A methionine on a loop of the target, a cyclase from Actinomycetota, sits where CDR2 and CDR3 of the starting nanobody meet. Around it the site takes in neighbouring loops and one face of a helix. Every structure and outcome here comes from computed predictions of the interface, and no affinity has been measured.

Target sequence: MTDHASQRVLIEASPEECFQTVIDVESYPDWIDDIKEAKIVAFDDDGRAGDAIFRSAAMGRSSTYTLRYSYGSNPLRVAWRLLEGDIMRRMDGEYEFSEVEGQPGVSQVHYHLEVDLLVRLPSFVKRRVEAKIVHSAVEDLKSRIESASRSSEGSESQPPLMT

Starting nanobody: EVQLQASGGGLVQPGGSLRLSCAASGIILSLKVVSWYRQAPGKQREVVATILPGGEAYYQDSVEGRFTISRDMAKNTVYLQMNSLKPEDTAVYFCNAQTVDRDYREYWGQGTQVTVSS

Predicted structure:
């Protein structure tokens, strides 16, 4: 419990639409404020991101880390683990996407994160930082998906969208 | 040589205010995690407020809304503004700075006494 944080959110889109948004890793700088660059450096056998490098703003500095991704289909799931990072020992997590019974076109998205920072924060600070990270992760995803479906620019055209 | 100097303590009546200062030399406080701790007689030292290198601040529940941690980058100084002081705030206050990289370092200042008494 205390070594990880999680949150659920309802998003007005199908699980597949949510999944396709999350696997479009190189678009993260467009909608995740703290991520400045994202680059896939290895692909898995299905043509999805295997390893990706990120540069983000954290702790008042530019921070770089590398994640290894894995995927599941029952339920739809995107998971990652930290391979290396300059301010973290661990940053492992996942999204799971499922339908909401009786609500077509709505997904329950469950986000889970385990993080271990090199700095030793007081425990109440650590918990609040982790809660904020988790809350932002689900709210930024929700905002990205729901504003795109409202017509601000309805183009989808990404090849991985149709897997 | 790294030095942290905490100052600004004193005797104040309940409801009063004090501003503590933690001035540093040998390190840049805006690049550190900076915390104010306090230790009351017969009690364990506890963290009261923390400011992260990005400027985000966090407070213990018992002081939230009354205390404000802030910094002045030109003076390399971190402050703790303490308002609506209560007798239970009486303690020695210490500042602490930590690095955020793999070469972990932790620095402590000398304490400054705060006494809230009528």
């Amino acid at each position: 419990m205390t070594d990880h944080a999680s949150q659920r959110v309802l998003i007005e889109a199908s699980p597949e639409e949510c999944f396709q948004t999350v696997i479009d890793v190189e678009s993260y700088p467009d909608w995740i404020d703290d991520i400045k660059e994202a680059k896939i450096v290895a692909f898995d056998d299905d043509g999805r991101a295997g390893d990706a490098i990120f540069r983000s703003a954290a702790m008042g500095r530019s921070s770089t880390y590398t994640l290894r991704y894995s995927y599941g289909s029952n339920p739809l799931r995107v998971a990652w683990r930290l391979l290396e990072g300059d301010i973290m020992r661990r940053m492992d997590g996942e999204y799971e996407f499922s339908e909401v019974e009786g609500q077509p076109g709505v997904s329950q998205v469950h986000y889970h994160l385990e993080v271990d920072l090199l700095v030793r924060l007081p425990s109440f600070v650590k918990r609040r930082v982790e809660a904020k990270i988790v809350h932002s992760a689900v709210e930024d995803l929700k905002s990205r998906i729901e504003s795109a479906s409202r017509s601000s620019e309805g183009s989808e055209s990404q090849p991985p969208l149709m897997t | 040589e790294v030095q942290l100097q905490a100052s600004g303590g004193g005797l104040v009546q309940p409801g009063g205010s004090l501003r503590l200062s933690c001035a540093a030399s040998g390190i840049i406080l805006s690049l550190k995690v900076v915390s104010w701790y306090r230790q009351a007689p017969g009690k364990q030292r506890e963290v009261v407020a923390t400011i992260l290198p990005g400027g985000e601040a966090y407070y213990q529940d018992s002081v939230e809304g009354r205390f404000t941690i802030s910094r002045d980058m030109a003076k390399n100084t971190v402050y703790l503004q303490m308002n609506s002081l209560k007798p239970e705030d009486t303690a020695v206050y210490f500042c602490n700075a930590q690095t955020v990289d793999r070469d972990y370092r932790e620095y402590w200042g000398q304490g400054t006494q705060v006494t809230v008494s009528s």

Numbering runs sequentially along each chain and follows no antibody scheme. The methionine is target M59, contacted by binder L52, P53 and V100. Binder V33 and Q98 lie against the loop around target V119, while binder V47, T50 and Y58 cover the helix and its approach, between target P122 and V129. Binder E56 and D61 form salt bridges with target K132 and R128, respectively. Each mutant is made from, and compared with, the baseline: the best design so far, which at first is the starting nanobody.

## V100W

V100W, in CDR3, is predicted to diminish binding. The valine touches both target M59 and V119, whereas the tryptophan keeps only V119. A large, flat ring probably cannot settle between the two as a compact side chain does. The baseline keeps V100.

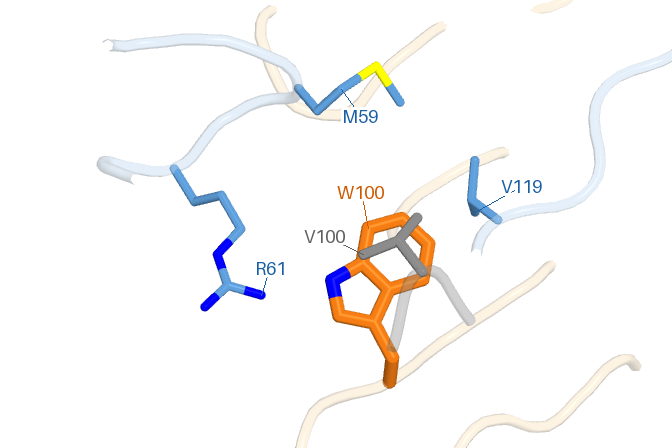
V100W near target M59, R61 and V119, with the old binder laid onto the new pose, the old side chain in gray, the new one in orange and target residues in blue. These views use one predicted model apiece and draw its polar contacts as dashes; the discussion ignores those that don't recur across predictions.

## R102I

Also in CDR3, R102I underperforms in silico. The arginine hydrogen-bonds to the backbone of target G85 and rests against target L118. Isoleucine is hydrophobic enough for a leucine neighbour, but it is shorter and has no side-chain donor, which may account for the loss. The mutant cannot be placed reliably on the target, so its own contacts are unknown. R102 stays.

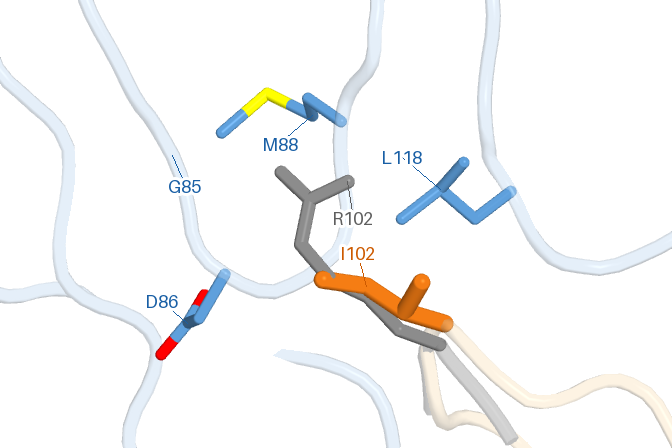
R102I with target G85, D86, M88 and L118.

## P53W

The CDR2 mutation P53W scores about level with the baseline. Proline contacts target M59, while tryptophan reaches target R61, I87 and V119 instead. Elsewhere, binder V33 loses target L121, and binder R102 loses both its hydrogen bond to target G85 and its contact with L118. The new packing seems only to offset what is given up, and the mutation is not carried forward.

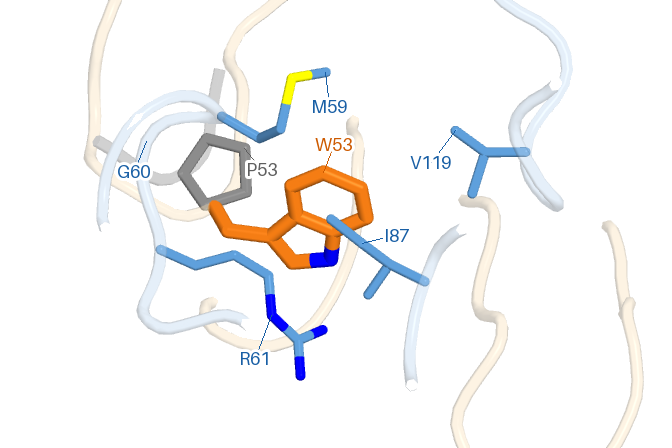
P53W among target M59, G60, R61, I87 and V119.

## L52F

L52F, one residue earlier in CDR2, is predicted to destabilize the complex. Phenylalanine keeps the leucine's contact with target M59 and extends to target L121 and V125, and binder Q60 picks up target F124. However, binder V33 loses L121 and binder T50 loses V125. The ring appears to displace its own neighbours from hydrophobic surface they already cover. The baseline retains L52.

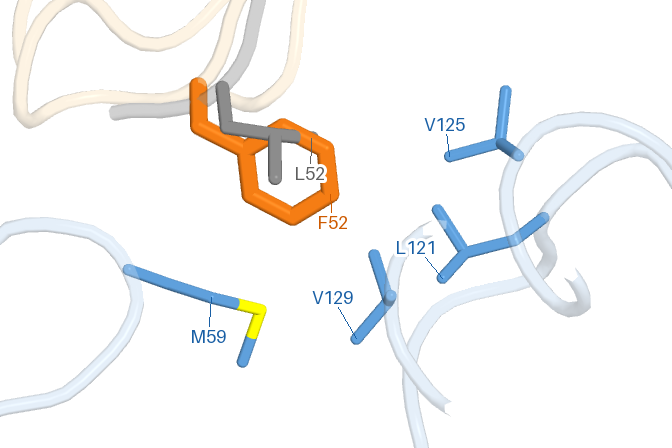
L52F with target M59, L121, V125 and V129.

## Y59F

Y59F, at the end of CDR2, scores above the baseline. Both tyrosine and phenylalanine hydrogen-bond to target R128 through their own backbone, so removing the hydroxyl leaves that link intact. The contacts do not explain the gain. The Y59F mutant becomes the baseline.

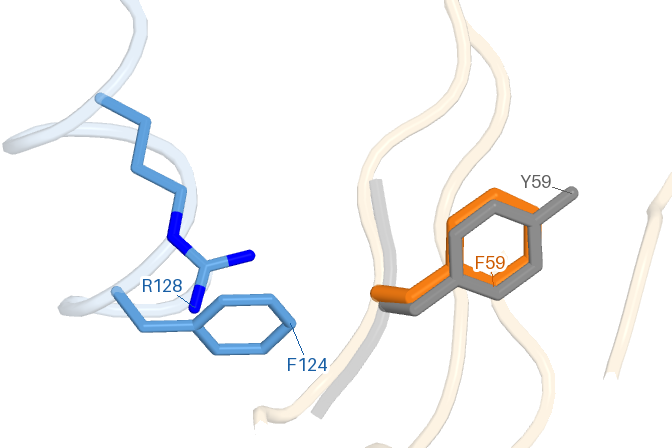
Y59F beside target F124 and R128.

## V100M

With V100M in CDR3, the nanobody underperforms in silico. In this baseline the valine contacts target M59. Methionine touches both target M59 and V119, and its backbone hydrogen-bonds to target R61, but binder P53 loses its hold on M59. A longer, more flexible side chain may disturb the way CDR2 and CDR3 share that residue, at a cost the added contacts do not repay. The mutation is dropped.

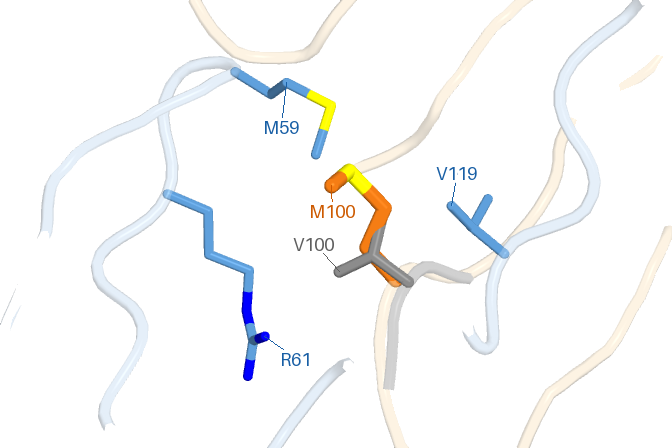
V100M with target M59, R61 and V119.

## R102Y

The CDR3 mutation R102Y is predicted to diminish binding sharply. Where arginine bonds to the backbone of target G85 and leans on target L118, tyrosine only grazes D86 and L118. Its hydroxyl can donate a hydrogen bond, but the rigid ring presumably cannot deliver it to the right place. Together with R102I, this suggests that the position needs arginine's combination of reach, flexibility and a donor tip. The baseline is unchanged.

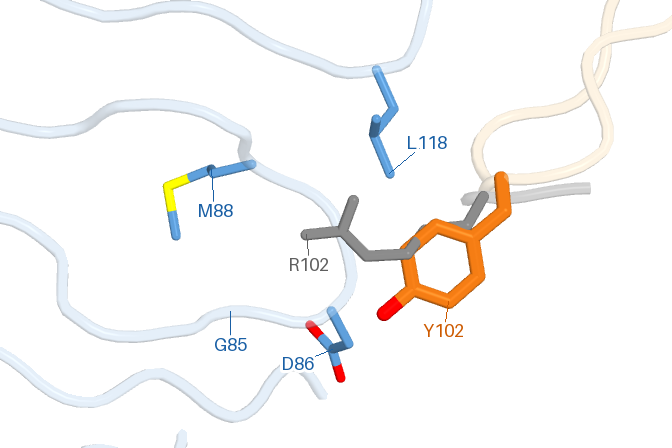
R102Y near target G85, D86, M88 and L118.

## G54V

G54V, in CDR2, neither outperforms nor underperforms the baseline in silico. Glycine only brushes target M59 and G60, and valine makes a fuller contact with M59. That small hydrophobic gain may be cancelled by the loss of glycine's backbone freedom in the loop. G54 is kept.

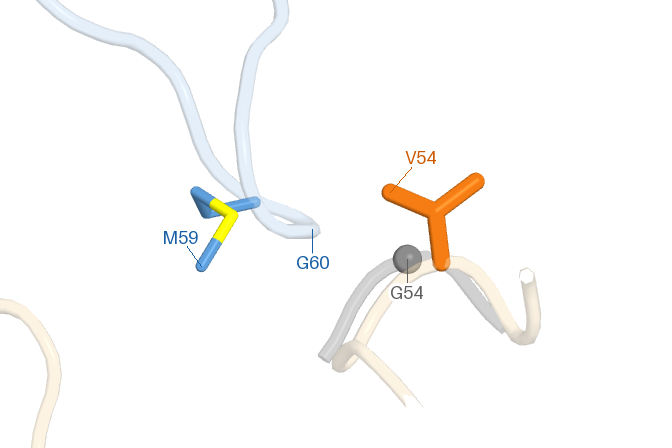
G54V next to target M59 and G60.

## G54L

At the same CDR2 position, G54L scores far below the baseline. Glycine lies lightly against target M59 and G60, but with leucine the modelling yields no trustworthy arrangement of the complex, so there are no new contacts to compare. Since valine is tolerated, the likely limit is space, with room for a short side chain but not for a longer one. Glycine remains.

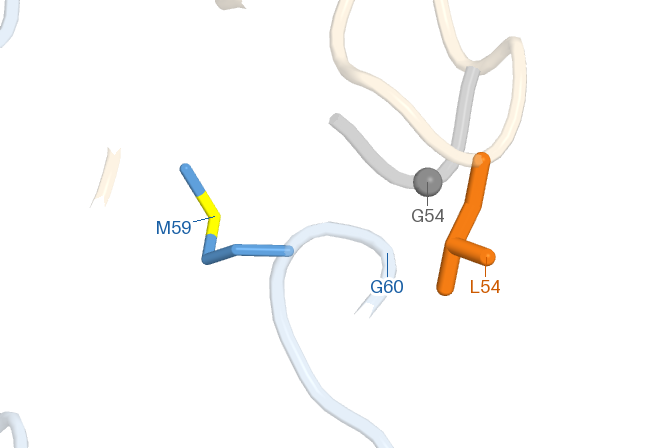
G54L with target M59 and G60.

## F59P

F59P, at the end of CDR2, is predicted to stabilize the complex. The backbone hydrogen bond to target R128 survives, presumably through the carbonyl, since proline has no amide hydrogen. Binder Q60 gains a contact with target F124, while binder V100 loses target M59 and binder Y104 loses target R120.

Tyrosine, phenylalanine and proline all make the same backbone bond, so an aromatic ring is not needed for it. Proline may hold this stretch in a shape that suits the helix, although the mixed contact changes leave the cause uncertain. The baseline now carries P59.

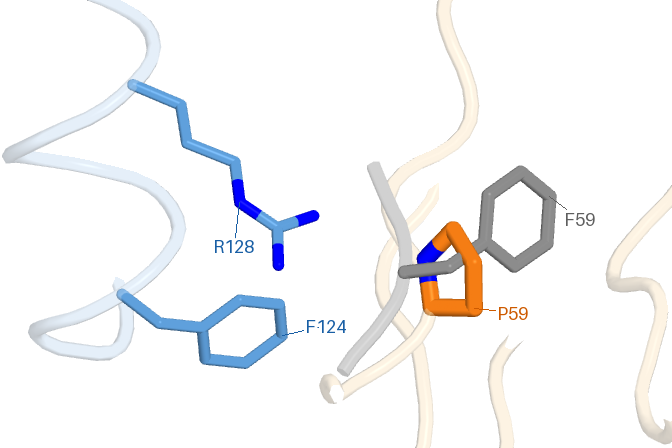
F59P beside target F124 and R128.

## V100N

V100N, in CDR3, is predicted to destabilize the complex severely. The valine in this baseline only skims target M59, R61, D86, I87, L118 and V119, and asparagine makes no consistent contact at all. CDR2 shifts too: binder P53 trades target M59 for R61, and binder G54 forms a backbone-to-backbone hydrogen bond with target G60.

Asparagine is close to valine in size, so smallness alone is evidently not enough. A polar amide probably suits these largely hydrophobic surroundings poorly, even where the valine's contacts look light. V100 stays.

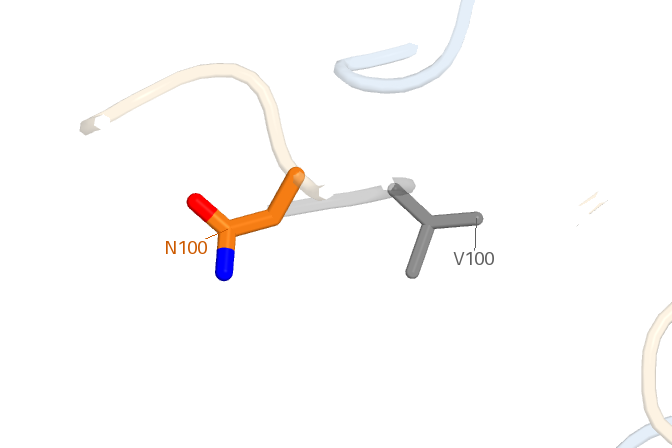
V100N, with the old binder laid onto the new pose and no target residue close enough to be drawn.

## P53T

In CDR2, P53T scores below the baseline. Proline rests against target M59, whereas threonine hydrogen-bonds to that residue's backbone and contacts target R61. Binder G54 adds a backbone-to-backbone bond with target M59, and binder V100 also meets R61. The new polar links apparently fail to make up for the lost nonpolar contact. Given that tryptophan breaks even here, hydrophobic packing may matter more than proline itself. The baseline keeps P53.

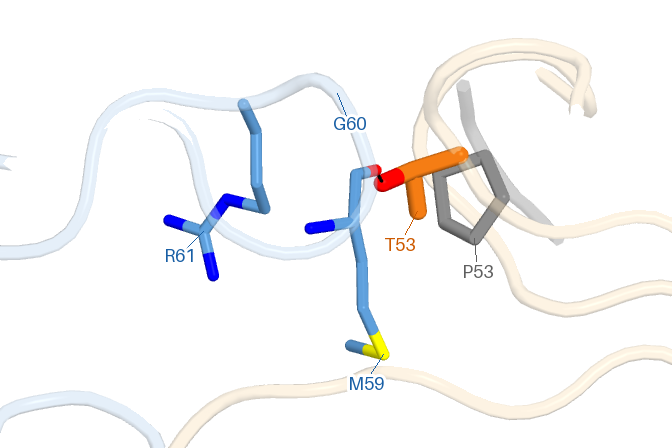
P53T with target M59, G60 and R61.

## D101P

The CDR3 mutant D101P underperforms in silico by a wide margin. Aspartate makes only glancing contact with target R61, D86 and L118, and proline has no lasting contact with the target. So small a change does not explain so large a loss. Proline may bend the backbone between binder V100 and R102, and it also removes a negative charge near target R61. The mutation is discarded.

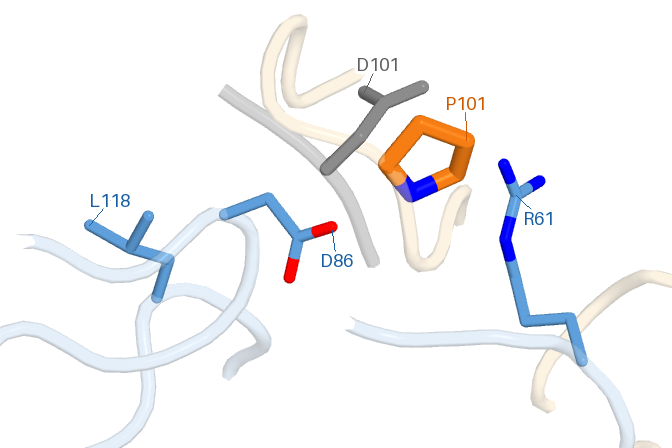
D101P near target R61, D86 and L118.

## Y104E

Y104E, further along CDR3, is predicted to boost binding. Tyrosine lies against target V119, while glutamate forms a salt bridge with target R89, on a strand at the side of the site. Binder V100 also regains target M59. Because binder V33 and Q98 already cover V119, the ring is probably dispensable, and an acid can put the position to better use. This mutant becomes the baseline.

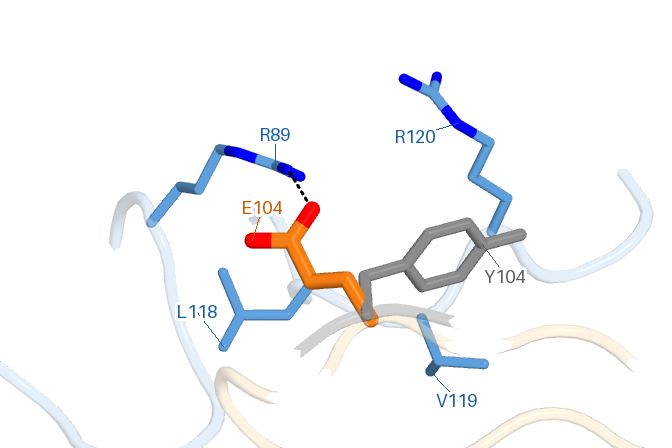
Y104E with target R89, L118, V119 and R120.

## Y58F

The CDR2 mutation Y58F leaves predicted binding about the same. Tyrosine sits against target V125, R128 and V129 on the helix, and phenylalanine keeps these contacts and adds F124. The ring seems to do the work, with little contribution from the hydroxyl. Y58 is retained.

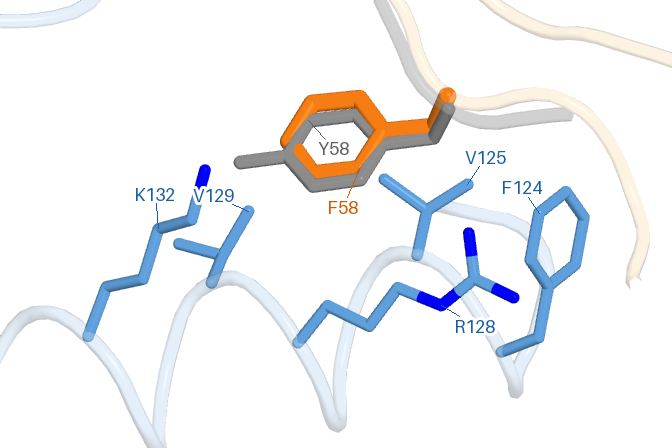
Y58F against target F124, V125, R128, V129 and K132.

## V100Y

V100Y, in CDR3, scores far below the baseline. Tyrosine keeps the valine's contacts with target M59 and V119 and adds target R61, and binder G54 gains a backbone-to-backbone hydrogen bond with M59. Yet binder P53 loses target M59, binder D101 loses the salt bridge it makes with target R61 in this baseline, and binder R102 loses a hydrogen bond to the backbone of target M88.

The ring probably makes room for itself at the expense of both loops. Tryptophan, methionine, asparagine and tyrosine all fall short of valine, which points to a need for a side chain that is both compact and nonpolar. The baseline keeps V100.

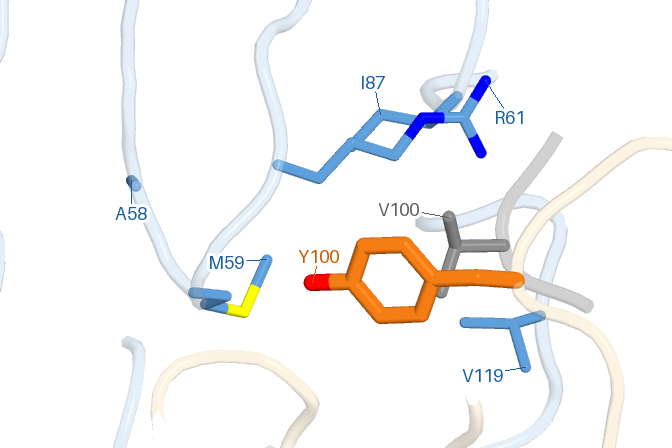
V100Y among target A58, M59, R61, I87 and V119.

## The resulting design

The best design is the Y104E mutant, which differs from the start by Y59P (reached through Y59F) and Y104E. It scores far above the starting nanobody, and its interface is predicted with confidence.

Final nanobody: EVQLQASGGGLVQPGGSLRLSCAASGIILSLKVVSWYRQAPGKQREVVATILPGGEAYPQDSVEGRFTISRDMAKNTVYLQMNSLKPEDTAVYFCNAQTVDRDEREYWGQGTQVTVSS

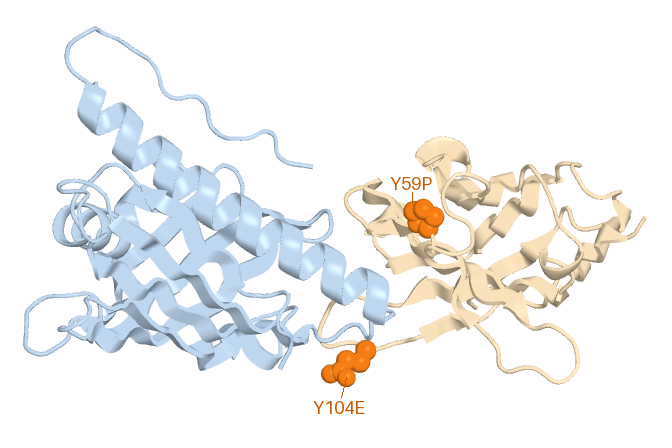
The whole final complex, with the target in pale blue, the binder in pale orange and the side chains of Y59P and Y104E as orange spheres.

## What this target wants

The predictions favor a close-fitting hydrophobic centre. Binder L52, P53 and V100 share target M59, and binder V33, Q98 and V100 cover target V119. Position 100 does best with compact, nonpolar valine, and position 52 prefers leucine to phenylalanine. Position 53 seems to need a nonpolar side chain, and position 54 a small one, glycine or valine.

Along the target helix, either tyrosine or phenylalanine serves at binder position 58, flanked by binder V47, T50 and Q60. Position 59 holds target R128 through its backbone, and proline is the best of the residues tried there.

Around this centre, the predictions favor acids facing the target's basic residues: binder E56 with target K132, binder D61 with target R128, binder D101 with target R61, and binder E104 with target R89. Of these, only positions 101 and 104 are probed by mutation. Position 102 does best with arginine, which reaches the backbone of target G85 and M88 while lying against L118.

The changes to avoid are added bulk at binder positions 52 and 100, leucine at 54, polar residues at 53 and 100, proline at 101, and the loss of arginine at 102. A side chain that gains contacts while pushing its neighbours off the target brings no predicted benefit at this site.